Target, a KTSC domain-containing protein from Comamonadaceae: MHYDKSLHRDHVKSEAVRSIGYDEREWVLQVRFNNGKLYNYFRVPPHEFHALRGAESIGAYLNREIKPYYEYEEAETEASGG

Starting antibody Fv: VH: EVQLVESGGGLIQPGGSLRLSCVVSGFPYINSFSSWIRQAPGKGLEWVSVIGSGGGTNYADSVKGRFTISRDSSQNTLYLQMNSLRAEDTAVYYCARFSRDEGAWGQGTLVTVSS VL: DIQMTQSPSPLSASVGDRVTITCQASQDIGSYLNWYQQKPGKAPKLLIHDASKLQAGVPSRFSGSGSGTDFTFTISSLQPEDIATYYCQQRAPFTQTFGGGTKVEIK

The predicted pose of the binder on its target:
């Protein structure tokens, strides 16, 4: 089942990641990468999102703590919306 | 329809090793968790191990350091390497594949650890 | 580790009775809880995913509710074919612990 919402995302300072957003009701982390791709990560608890947002390196945290463990799907790419 | 078939169970002495296999066929979800779950005779379900879609692993405390979950490069076969087996590891071992709205189980393979 | 406390442990009821089983999680798991039915000698069967969403082909007498830490599974009118053991399973975050199970028997 696809997650079709486009979330508000905050821009971040990262070599790999352009912006991140979070749906607190559904526990969905949405990440726009600098290559333009958009990904949804599922079942991400609020405390994990807060840890990601507060990480010294968001890209490193994502690679170490999110990508290996959480179910994900590539979302449809939206035009330049962050 | 996803189908899962476990193999590799059998009778082994305490301290021995076994490797379980689970072959997945049908339309497996590429962004799902693969798990081993066991059930001792007459007892409830006990989660053993999981491997996430990105390859991260986790284990129940009772098996950490002794069991290793892995999968082949095609992600069509799930493995459980069981070392230093104990009598309390005796159970039917199920492989299972979970996604958001689906959960598929194999029929199980029996592991008996006895002198 | 997320602990799942399931009750009642055994349950006896008559055909036609409303049956209620509860699970309590040791921490907030959102709605990420599944309910399974297991009959002797068989693999478990998923009945309800994400607390309340009924699997296709599962009779409407089965239902689930709850979020956070407290979850309820209900059989509105027990049928003879519903004799089984029922399990809850949490699926958040990166573990998959089960409740202890509830064996449902006919009086």
């Amino acid at each position: 089942m696809h997650y079709d919402k486009s979330l508000h995302r905050d821009h971040v300072k990262s070599e790999a990641v352009r912006s991140i957003g979070y749906d607190e009701r559904e526990w969905v982390l949405q990440v726009r990468f600098n290559n333009g791709k958009l990904y949804n990560y599922f079942r991400v608890p609020p405390h994990e999102f807060h840890a990601l947002r507060g990480a010294e390196s968001i890209g490193a945290y994502l690679n170490r703590e999110i990508k290996p463990y959480y179910e994900y799907e590539e979302a449809e790419t939206e035009a330049s919306g962050g | 329809e996803v189908q899962l078939v476990e193999s590799g169970g059998g009778l082994i002495q305490p301290g021995g090793s076994l490797r379980l296999s689970c072959v997945v066929s049908g339309f497996p979800y590429i962004n799902s968790f693969s798990s081993w779950i066991r059930q001792a005779p007459g007892k409830g379900l006990e989660w053993v191990s999981v491997i996430g879609s990105g390859g991260g692993t986790n284990y129940a405390d009772s098996v950490k350091g002794r069991f290793t979950i892995s999968r082949d490069s095609s992600q069509n076969t799930l493995y459980l390497q069981m070392n230093s087996l104990r009598a309390e590891d005796t159970a039917v071992y199920y492989c299972a594949r979970f996604s958001r709205d689906e959960g598929a189980w194999g029929q199980g393979t029996l592991v008996t650890v006895s002198s | 580790d997320i602990q799942m406390t399931q009750s009642p442990s055994p349950l006896s009821a008559s055909v036609g009775d409303r049956v209620t089983i509860t699970c309590q999680a040791s921490q907030d798991i959102g709605s990420y809880l599944n309910w399974y039915q297991q009959k002797p000698g068989k693999a478990p069967k998923l009945l309800i995913h994400d607390a309340s969403k009924l699997q296709a082909g599962v009779p409407s007498r089965f239902s689930g509710s709850g979020s956070g830490t407290d979850f309820t599974f209900t059989i509105s009118s027990l049928q003879p074919e519903d004799i089984a053991t029922y399990y809850c399973q949490q699926r958040a975050p990166f573990t998959q612990t089960f409740g202890g199970g509830t064996k449902v028997e006919i009086k």

The antibody's heavy and light chains are HC and LC, each numbered sequentially, and residues without either label belong to the target. Every structure and binding change here is computed from a model of the interface, not measured.

The site spans strand residues Trp27 and Tyr72, helical Pro68 and Tyr69, and loop residues including Glu26, Arg43, Tyr70 and Glu71. The light chain gathers around Glu26, Trp27 and Arg43, while the heavy chain follows the stretch from Pro68 to Tyr72. Each mutant is built on, and compared with, the baseline: the best design so far.

Q: What does HC R100Q do in CDR-H3?

A: Predicted affinity is about the same, so the baseline stays. HC Arg100 hydrogen-bonds to Glu71 through its own backbone, whereas the neutral glutamine rests against Met1. HC Asn31 also loses its contact with Tyr72, and HC Gly54 its backbone bond to Pro68. The starting design seems to depend little on this positive charge.

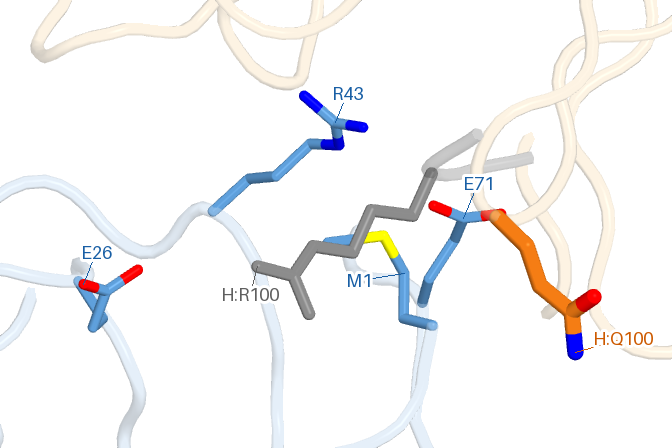
HC R100Q near Met1, Glu26, Arg43 and Glu71, with the old side chain gray, the new one orange and target residues blue. Dashes in these pictures mark polar contacts in a single prediction; the description keeps to bonds found in a majority of the models.

Q: How does LC G30R fare in CDR-L1?

A: It ranks far lower and is dropped. The glycine only grazes Trp27, and with arginine the model finds no reliable binding arrangement. A long, charged side chain may be hard to fit here, though there are no new contacts to confirm that.

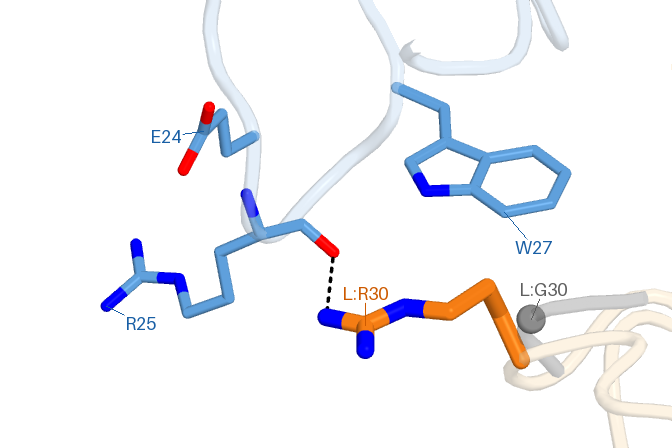
LC G30R beside Glu24, Arg25 and Trp27.

Q: What happens with HC S53A in CDR-H2?

A: Predicted affinity holds steady, and the serine is retained. Its hydrogen bond to the Tyr70 backbone gives way to alanine's contact with Tyr72. A small nonpolar contact apparently makes up for the missing hydroxyl.

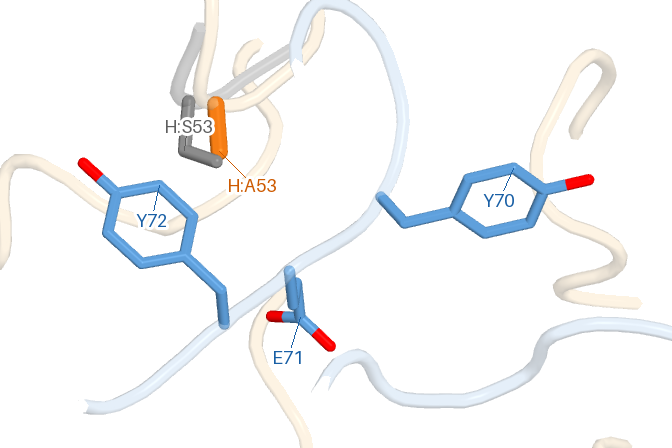
HC S53A with Tyr70, Glu71 and Tyr72.

Q: What about HC G54A together with LC Y32L?

A: Predicted affinity decreases, and neither swap is kept. In the baseline, HC Gly54 bonds backbone to backbone with Pro68, while LC Tyr32 hydrogen-bonds to the Glu26 backbone and lies against Trp27 and Arg43. The mutant has no dependable pose. Leucine lacks tyrosine's ring and hydroxyl, and alanine restricts the backbone more than glycine, so either could be responsible.

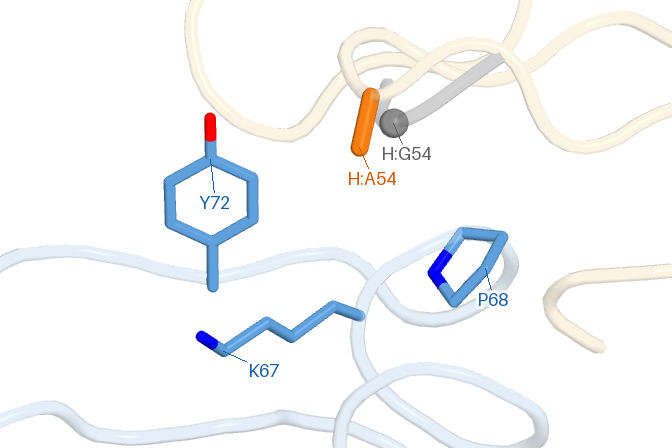
HC G54A, laid onto the earlier design's pose, near Lys67, Pro68 and Tyr72.

Q: How do LC I29Y and LC A92G work as a pair?

A: The mutant ranks far lower and is set aside. LC Ile29 in CDR-L1 and LC Ala92 in CDR-L3 both brush Trp27, and after the swaps the antibody cannot be placed with confidence. Tyrosine might crowd one loop, or glycine might loosen the other.

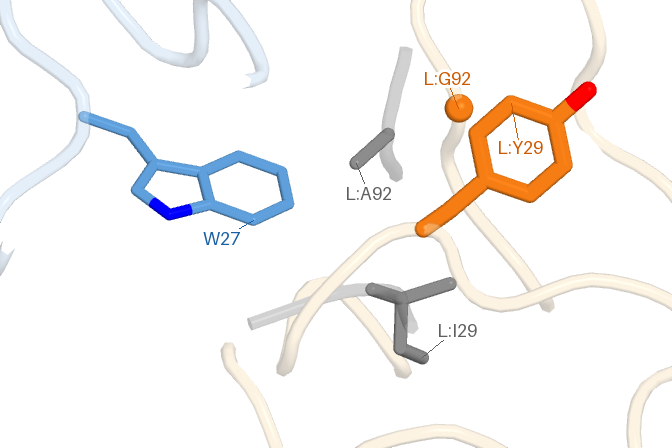
LC I29Y and LC A92G around Trp27.

Q: What comes of HC G52D in CDR-H2?

A: Predicted affinity is much lower, leaving the baseline in place. The glycine makes faint contact with Pro68, and the aspartate version yields no trustworthy complex. Glycine may allow a close approach that leaves too little room, or too little water, for a carboxylate.

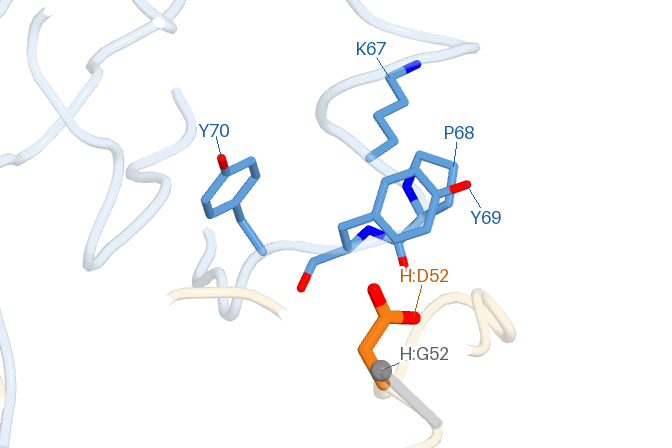
HC G52D, laid onto the earlier design's pose, beside Lys67, Pro68, Tyr69 and Tyr70.

Q: What is the effect of HC N31Q in CDR-H1?

A: The ranking hardly moves, and the swap is not adopted. Asparagine sits against Tyr72, while the longer glutamine merely skims Glu71. Elsewhere, HC Asp101 gains a contact with Met1, which may offset the loss.

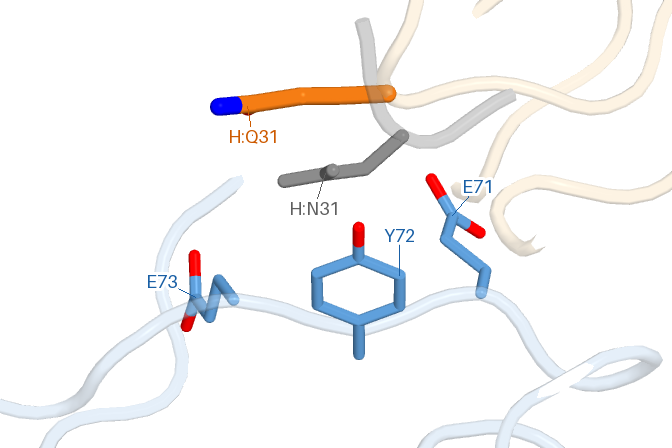
HC N31Q near Glu71, Tyr72 and Glu73.

Q: Where does LC I29F with LC A92P land?

A: It ranks lower and is discarded. The light contacts of isoleucine and alanine with Trp27 again give way to an uncertain pose. Both mutants with an aromatic ring at LC 29 fall behind, which suggests crowding. Each also alters LC 92, however, and proline's rigid backbone could be the trouble here.

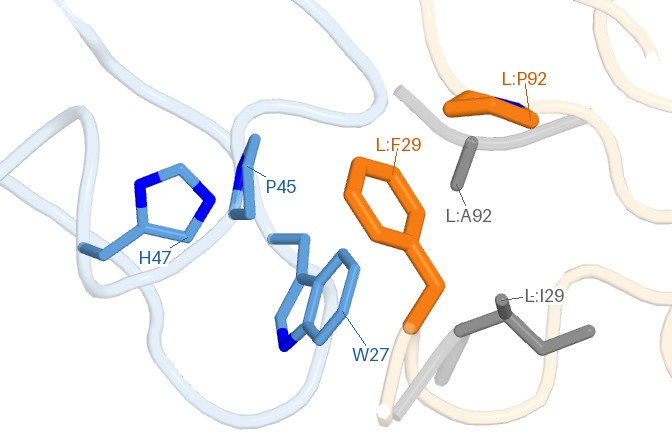
LC I29F and LC A92P with Trp27, Pro45 and His47.

Q: What does LC S31K do in CDR-L1?

A: Predicted affinity increases, and this mutant becomes the baseline. Serine has no lasting contact with the target, but lysine forms a salt bridge with Glu26. LC Ala92 also settles against Trp27. The likely benefit is that a long, positive side chain reaches an acidic partner without giving up an existing interaction.

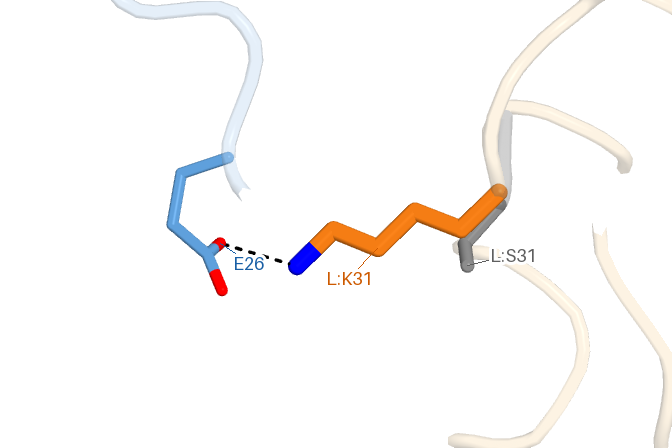
LC S31K beside Glu26.

Q: And LC G30N, one residue along?

A: It ranks higher and is carried forward with LC Lys31. Where glycine only grazed Trp27, asparagine lies against the ring and hydrogen-bonds to the Arg25 backbone. Further off, LC Asp50 gains a salt bridge with Arg43, the HC Arg100 backbone bonds to Arg43, and HC Ser53 meets Tyr72. Given the earlier arginine result, this spot seems to suit a compact, neutral, polar side chain.

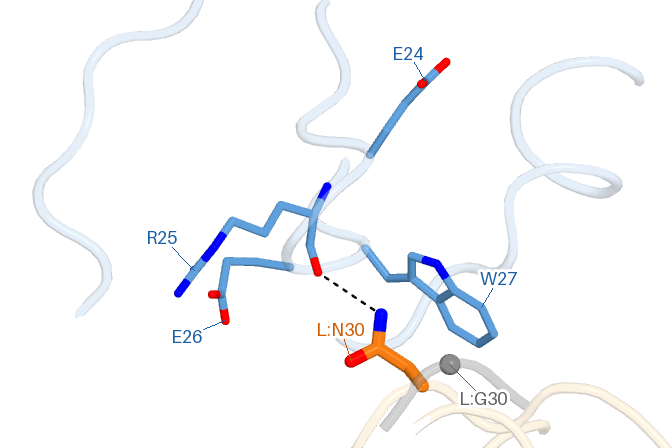
LC G30N with Glu24, Arg25, Glu26 and Trp27.

Q: What happens with LC N30H?

A: Predicted affinity decreases sharply, so asparagine stays. Histidine keeps both the bond to the Arg25 backbone and the contact with Trp27, so the local contacts do not explain the drop. Across the interface, HC Ser53 loses its hold on Tyr70 and Tyr72. The bulkier ring may shift how the whole antibody sits.

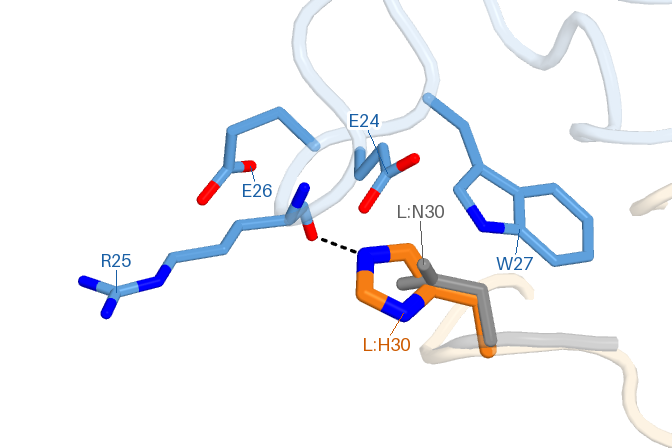
LC N30H with Glu24, Arg25, Glu26 and Trp27.

Q: How does HC T57I combined with LC A92L fare?

A: Predicted affinity is higher, and both swaps join the baseline. In CDR-H2, HC 57 only brushes Tyr69 as either threonine or isoleucine. At LC 92, alanine's now slight contacts with Trp27 and Arg43 become a fuller fit of leucine against Trp27. HC Arg100 gains a salt bridge with Glu71, and both it and LC Pro93 nestle against Arg43.

Meanwhile, HC Phe33 parts from Tyr70, and HC Ser53 from Tyr70 and Tyr72, so losing those serine contacts is not always costly. Hydrophobic leucine is a plausible match for tryptophan, but neither swap is tested alone, so neither can take the credit.

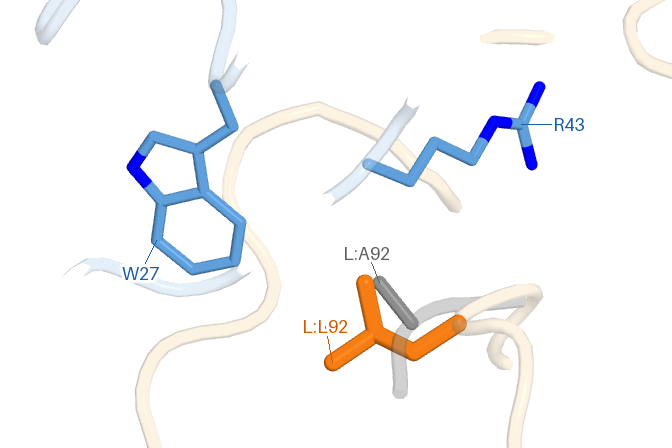
LC A92L near Trp27 and Arg43.

Q: What does HC D101K do in CDR-H3?

A: Predicted affinity is essentially unchanged, and aspartate remains. Both side chains make only marginal contact with Met1, although neighboring HC Arg100 stops resting on that residue in the mutant. Reversing the charge probably matters little because neither residue has a salt-bridge partner on the target.

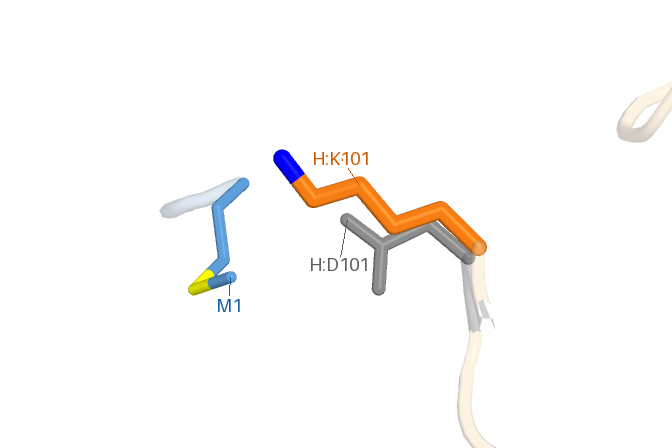
HC D101K beside Met1.

Q: What about HC G56E in CDR-H2?

A: This mutant ranks far lower and is not kept. Glycine's backbone hydrogen bond to the Pro68 backbone is replaced by glutamate simply leaning on the proline. HC Arg100 also loses its Glu71 salt bridge and its close fit with Met1 and Arg43. Adding a charged side chain here may push the loop out of position and unsettle more of the heavy chain.

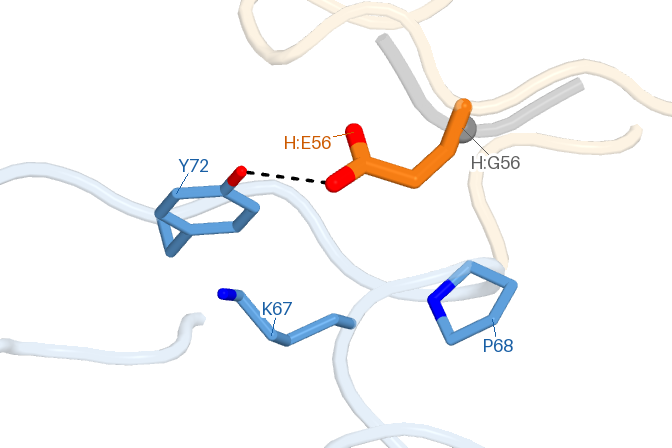
HC G56E, with the old binder laid onto the new pose, near Lys67, Pro68 and Tyr72.

Q: What results from HC N58A with HC S99N?

A: The pair ranks about level with the baseline, which stands. In CDR-H2, HC Asn58 skims Tyr69, and alanine there makes no steady contact. In CDR-H3, HC 99 just reaches Glu71 as either serine or asparagine. LC Tyr32 loses its contact with Trp27. Both swapped positions look peripheral, though opposing effects could cancel.

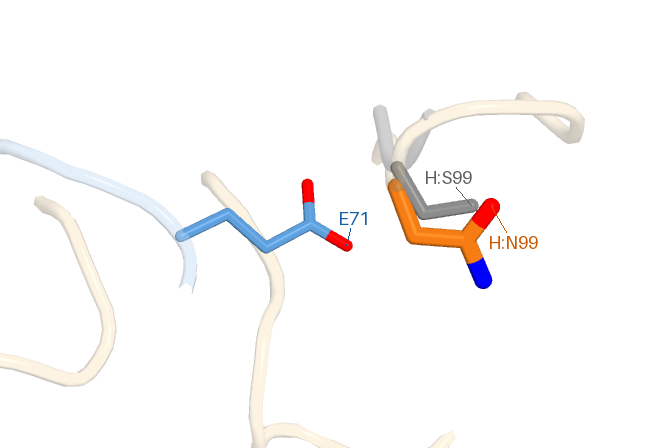
HC S99N beside Glu71.

Q: Which design comes out best overall?

A: The one carrying LC S31K, LC G30N, LC A92L and HC T57I. It ranks far higher than the start, and its interface is predicted with confidence.

Its sequence: VH: EVQLVESGGGLIQPGGSLRLSCVVSGFPYINSFSSWIRQAPGKGLEWVSVIGSGGGINYADSVKGRFTISRDSSQNTLYLQMNSLRAEDTAVYYCARFSRDEGAWGQGTLVTVSS VL: DIQMTQSPSPLSASVGDRVTITCQASQDINKYLNWYQQKPGKAPKLLIHDASKLQAGVPSRFSGSGSGTDFTFTISSLQPEDIATYYCQQRLPFTQTFGGGTKVEIK

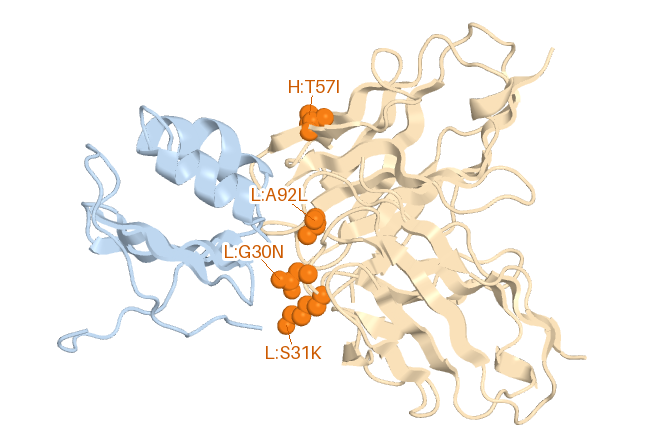
The whole final complex, with the target pale blue, the binder pale orange and side chains that differ from the start as orange spheres.

Q: What does this target want from a binder?

A: The predictions favor a close-fitting light chain around Arg25, Glu26 and Trp27. The clearest evidence supports a compact amide at LC 30, bonding to the Arg25 backbone, and a positive lysine at LC 31, pairing with Glu26. LC Asp28, LC Tyr32 and hydrophobic LC Leu92 also surround Trp27, though their separate contributions are untested. Acidic LC Asp50 complements Arg43, and LC Pro93 and LC Phe94 give nonpolar cover to Tyr70, with the phenylalanine also meeting Tyr69.

On the heavy chain, the model favors glycine at HC 52 and at HC 56, whose backbone bonds to Pro68. HC Phe33 lies against Glu71, and HC Arg100 forms salt bridges with Glu71 and Glu73 in the final design, although glutamine does about as well in the starting one. HC 31, 53 and 101 tolerate the swaps tried, as do HC 58 and 99 together.

The predictions argue against acidic side chains at HC 52 or 56, and against arginine or histidine at LC 30. With less certainty, because the swaps come in pairs, they also disfavor aromatics at LC 29, glycine or proline at LC 92, and replacing HC Gly54 or LC Tyr32.